The target is an ArsR family transcriptional regulator from Thermoproteota.

Target sequence: MSLELSVVYEDNEVVVFKAPHDEELVELVHNYIKKKGRPVTWKELREVFGGIAGEDRLRKALHKLRERGLLIEVRGGIYATIDMPGAEKLLELMKKFKKLKKEHIEAVFGRIDTN

Starting antibody Fv, with heavy chain (HC) and light chain (LC) each numbered sequentially: VH: DVQLQESGPSLVKPSQTLSLTCSVTGDSISSGSWSWIRKFPGNRLEYMGYVDDEGDAIYNPSLKSRISITRDTSKNQYYLDLNSVTTEDTATYYCANRLGQYWGQGTLVTVSA VL: DIVLTQSPATLSVTPGNSVSLSCRASQSILFLLHWYQQKSHESPRLLIKAADIRESGIPSRFSGSGSGTDFTLSINSVETEDFGMYFCQQALQDPTTFGGGTKLEIK

Every structure and binding outcome here comes from prediction, and nothing was measured.

## Trial 1: HC 33

HC S33→R, in CDR-H1, is expected to help. The starting antibody has no reliable placement on the target, whereas the mutant docks with R33 forming a salt bridge to target E106. Arginine's reach and charge plausibly provide an anchor that serine cannot. This becomes the parent sequence.

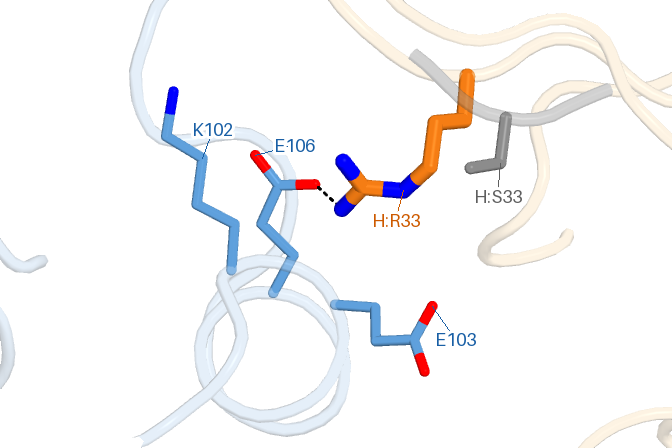
HC S33→R near target K102, E103 and E106, with the old side chain gray, the new one orange and target residues blue. The close-ups each come from a single predicted structure, whose polar contacts are dashed; the text goes by what most predictions agree on, which may be fewer bonds.

## Trial 2: LC 31 and 92

LC F31→W with LC L92→K comes out far behind in the prediction. In the parent sequence, F31 (CDR-L1) rests against target K89, E92, L93 and V108, while L92 (CDR-L3) meets target F97. The mutant has no dependable binding mode. Added bulk or a charge beside nonpolar surface could be responsible.

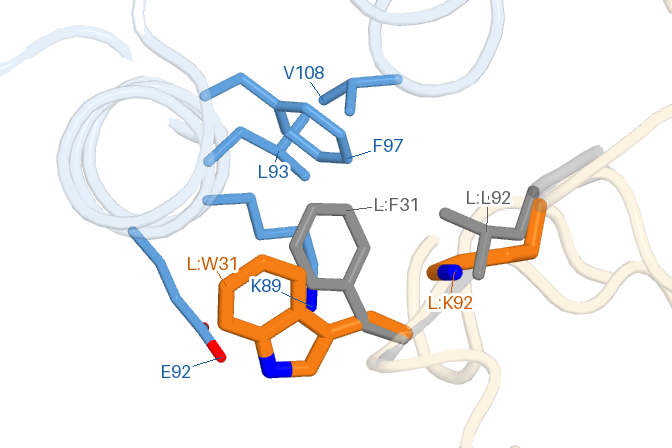
LC F31→W and L92→K overlaid on the parent pose, with target K89, L93, F97 and V108.

## Trial 3: HC 101 and LC 53

With HC Q101→E and LC I53→M, computed binding goes up sharply. In CDR-H3, Q101 only grazed target G110; glutamate sits against it and hydrogen-bonds to the target R111 backbone. In CDR-L2, flexible methionine keeps isoleucine's contacts with target K89 and V108 and adds G86. Nearby, LC K49 gains contact with target V108 and F109, while HC R98 trades its salt bridge with target E103 for packing. Both mutations enter the parent sequence, their separate contributions unknown.

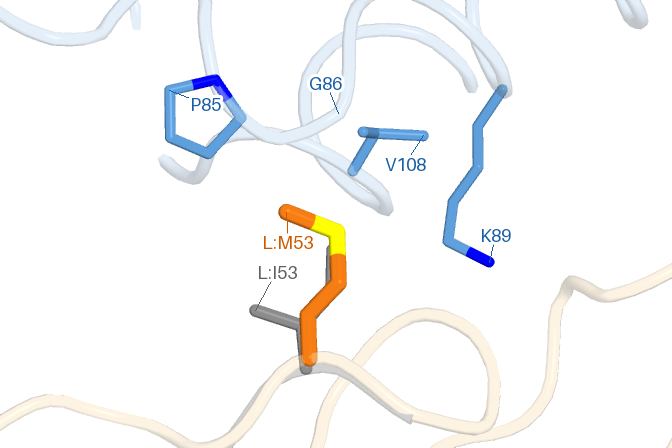
LC I53→M with target P85, G86, K89 and V108.

## Trial 4: HC 33 and LC 49

The calculation strongly disfavors HC R33→Y with LC K49→E, and the docking becomes uncertain. Tyrosine cannot reproduce the salt bridge to target E106. Glutamate reverses the charge of a framework residue lying against target V108 and F109. Either change could explain the loss.

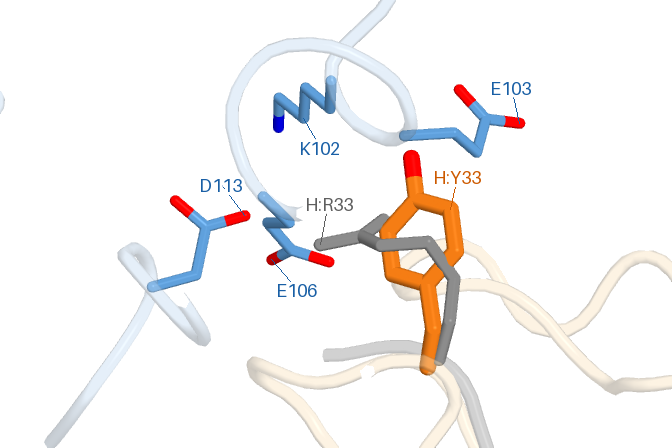
HC R33→Y overlaid on the parent pose, with target K102, E103 and E106.

## Trial 5: HC 31

HC S31→R leaves computed binding about the same. This CDR-H1 serine hydrogen-bonds to target R111; arginine loses those bonds and brings a like charge close. The contacts do not explain why this costs so little. The parent sequence keeps serine.

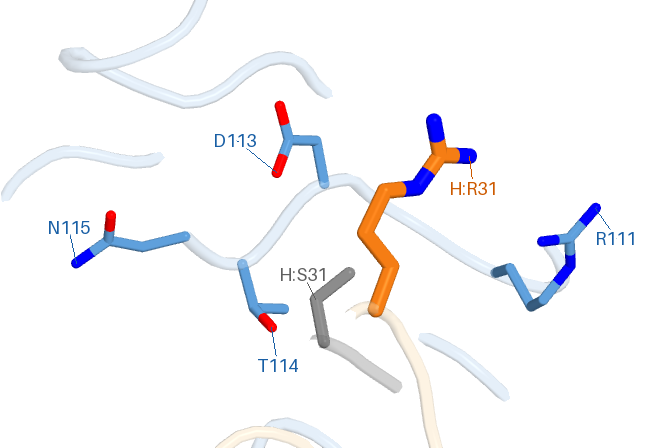
HC S31→R with target R111, D113, T114 and N115.

## Trial 6: HC 32, LC 31 and 50

Together, HC G32→Y, LC F31→W and LC A50→T are expected to hurt. Y32 turns a slight touch on target R111 into fuller contact, though neighboring HC S31 loses its backbone hydrogen bond there. W31 exchanges target E92 for L90. T50, in CDR-L2, adds a hydrogen bond to target K89 but shifts from V108 to A107. The new contacts bring no net benefit. Still, tryptophan docks here, which casts some suspicion on LC L92→K in trial 2.

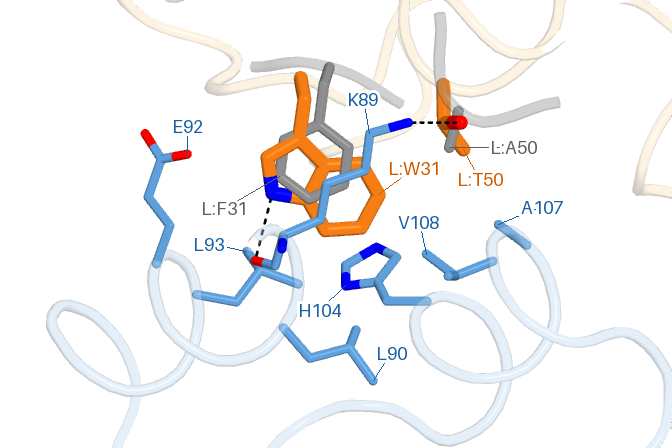
LC F31→W and A50→T with target K89, L90, L93, A107 and V108.

## Trial 7: LC 49

LC K49→F alone is expected to reduce affinity greatly, and no reliable complex emerges. Phenylalanine might seem suited to target V108 and F109, but lysine's slender, flexible chain may fit where a rigid ring cannot. Its charge may matter too.

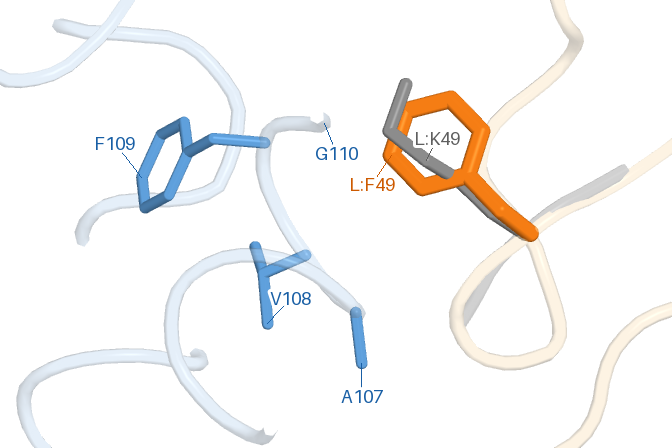
LC K49→F overlaid on the parent pose, with target V108, F109 and G110.

## Trial 8: HC 33 and LC 31

Computed binding goes down steeply for HC R33→G with LC F31→K, and the antibody's placement is unresolved. Glycine removes the side chain spanning target K102, E103 and E106. Lysine replaces a ring suited to target L93 and V108 with a charge that could repel target K89.

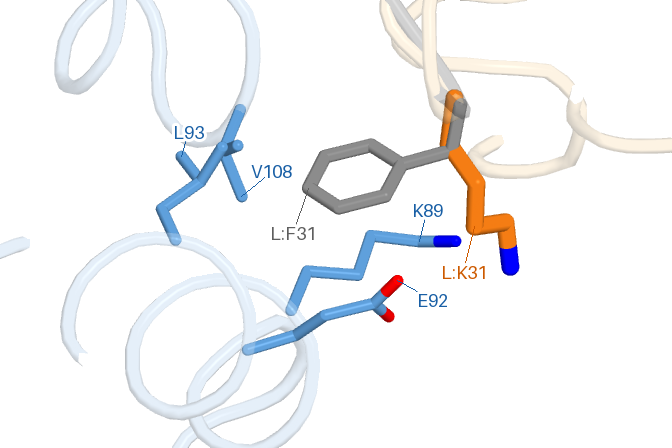
LC F31→K overlaid on the parent pose, with target K89, E92, L93 and V108.

## Trial 9: HC 28, LC 31 and 52

HC S28→T, LC F31→I and LC D52→N come out well behind in the prediction, without a trustworthy pose. S28 (CDR-H1) hydrogen-bonded to target R111 through its backbone, which threonine could in principle preserve. Likelier causes are the missing F31 ring and the neutralized D52 (CDR-L2), which formed a salt bridge with target K89.

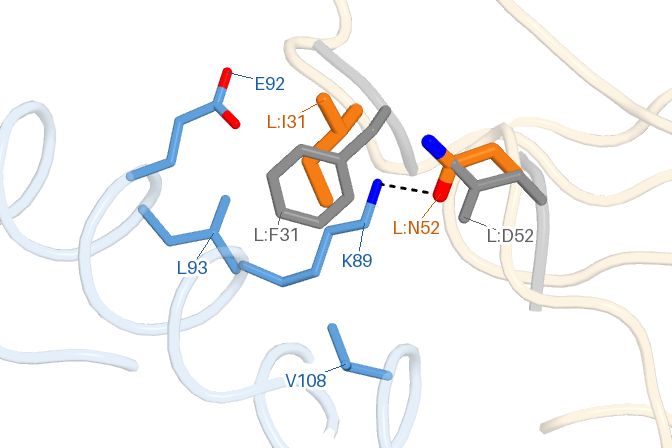
LC F31→I and D52→N with target K89, E92, L93 and V108.

## Trial 10: HC 98, LC 31 and 53

Combining HC R98→K, LC F31→D and LC M53→V is heavily disfavored by the calculation, which settles on no clear pose. Lysine preserves the CDR-H3 charge beside target E103, but valine shortens the side chain reaching target G86. Aspartate seems especially ill suited beside target L93, V108 and acidic E92, although its effect is not isolated.

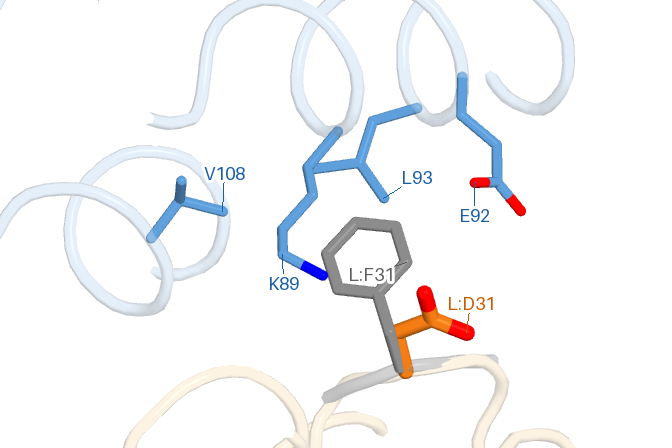
LC F31→D overlaid on the parent pose, with target K89, E92, L93 and V108.

## Trial 11: HC 53

HC D53→Y is expected to reduce affinity. The CDR-H2 aspartate forms a salt bridge with target K102, whereas tyrosine finds no lasting contact. HC R33 gains a bridge to target E103, but HC S31 loses its backbone bond to target R111. The negative charge appears useful here.

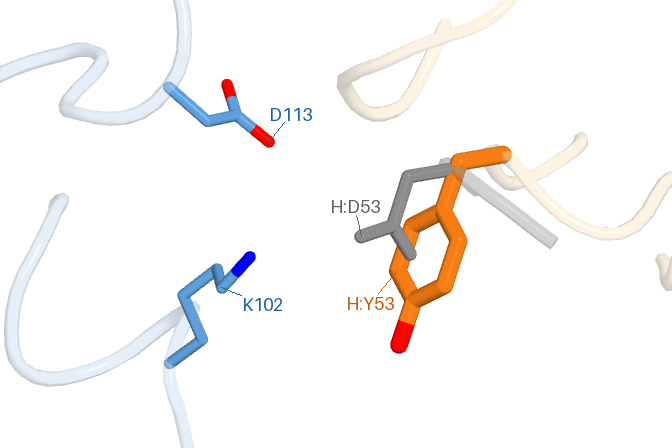
HC D53→Y with target K102 and D113.

## Trial 12: LC 30

For LC L30→D, computed binding goes down markedly. The CDR-L1 leucine lies against target K96 and F97. Aspartate gains a salt bridge to K96 but loses F97. An exposed ion pair, competing with water, probably cannot repay the lost hydrophobic contact.

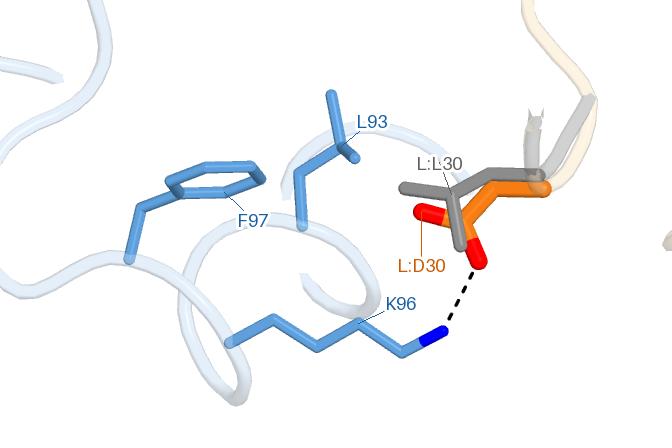
LC L30→D with target L93, K96 and F97.

## Trial 13: HC 33 and LC 31

HC R33→G with LC F31→Y is expected to hurt considerably. Glycine loses arginine's contacts, and tyrosine retains only target K89, perhaps because its hydroxyl suits the L93 and V108 surface poorly. HC R98 takes over the salt bridge to target E106 without rescuing the design.

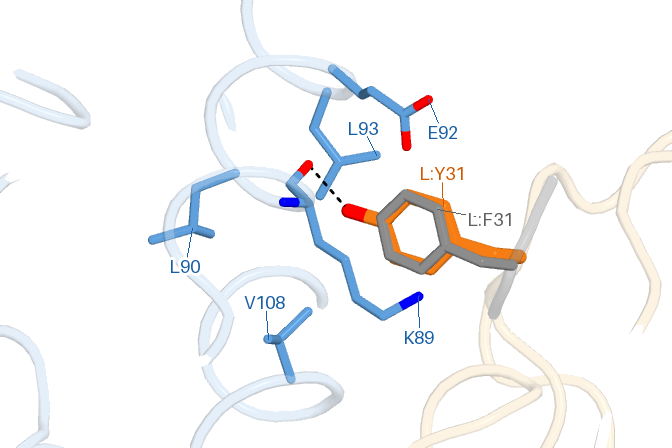
LC F31→Y with target K89, E92, L93 and V108.

## Trial 14: HC 99 and LC 31

The pair HC L99→I and LC F31→L comes out behind in the prediction. In CDR-H3, isoleucine firms up leucine's faint contacts with target E106, A107 and G110. The smaller L31 no longer reaches target V108, although LC L30 and L32 close in on target L93. Losing the ring may outweigh these gains.

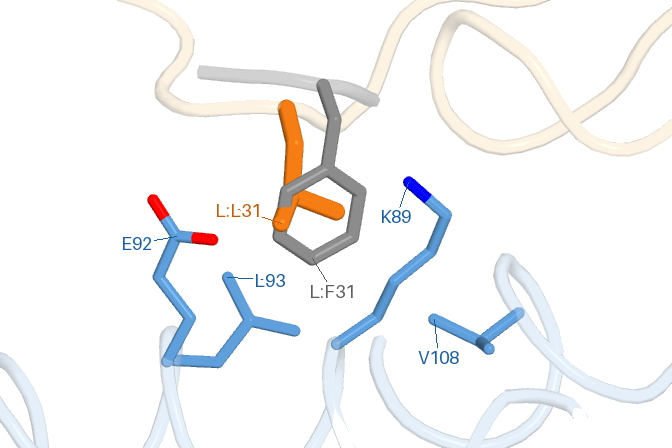
LC F31→L with target K89, E92, L93 and V108.

## Trial 15: HC 99, LC 91 and 95

HC L99→P, LC A91→M and LC P95→I together are expected to enhance affinity. Proline sits more snugly than leucine against target E106 and G110 and may stiffen CDR-H3. In CDR-L3, methionine reaches target A107, which alanine only brushed. Neither residue at LC 95 contacts the target consistently, but adjacent LC D94 gains a salt bridge with target K101, and HC Y50 settles against target E103. All three join the parent sequence, with credit shared.

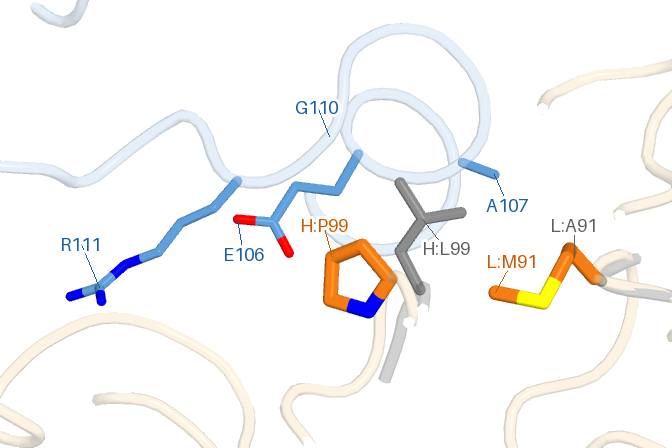
HC L99→P and LC A91→M with target E106, A107, G110 and R111.

## Trial 16: HC 98, LC 91 and 92

HC R98→Y, LC M91→L and LC L92→F are disfavored by the calculation. Y98 keeps contact with target E103 and hydrogen-bonds to its backbone. L91 still meets target A107, and F92 adds target F97 while retaining the backbone bond to target H104. However, HC R33, HC Y50 and LC K49 lose contact with target K102, E103 and F109, respectively. Those losses, or the missing charge beside E103, may explain the result.

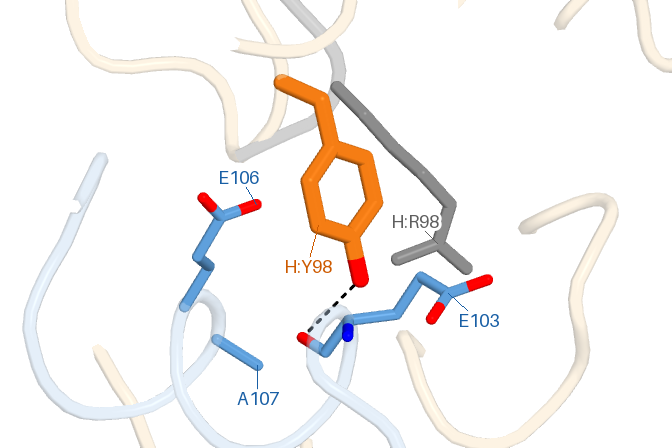
HC R98→Y with target E103, E106 and A107.

## What this target wants

The best design comes from trial 15 and is far ahead of the start in the prediction, with a confidently modelled interface. It carries HC S33→R, L99→P and Q101→E, plus LC I53→M, A91→M and P95→I.

Final sequence: VH: DVQLQESGPSLVKPSQTLSLTCSVTGDSISSGRWSWIRKFPGNRLEYMGYVDDEGDAIYNPSLKSRISITRDTSKNQYYLDLNSVTTEDTATYYCANRPGEYWGQGTLVTVSA VL: DIVLTQSPATLSVTPGNSVSLSCRASQSILFLLHWYQQKSHESPRLLIKAADMRESGIPSRFSGSGSGTDFTLSINSVETEDFGMYFCQQMLQDITTFGGGTKLEIK

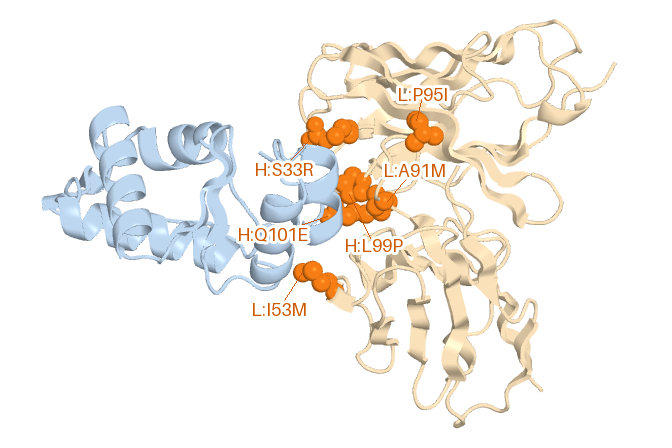
The final complex, with the target pale blue, the antibody pale orange and mutated side chains as orange spheres.

On the heavy chain, the predictions favor complementary charges: R33 for target E106 and D53 for target K102. They also favor P99 and E101 around target G110 and R111, though each arrived with other mutations.

On the light chain, they favor mostly nonpolar contact: L30 against target K96 and F97, F31 against L93 and V108, M53 near G86, and M91 against A107. Every replacement of LC F31 fell behind, always alongside other changes. Slender LC K49 is preferred beside target F109, while LC D52 and D94 pair with target K89 and K101.

The calculations argue against aromatic rings at LC 49 or HC 53, removing HC R33, and trading hydrophobic contact at LC 30 for a salt bridge. An extra contact is worth little if it displaces the ones that hold the modelled pose together.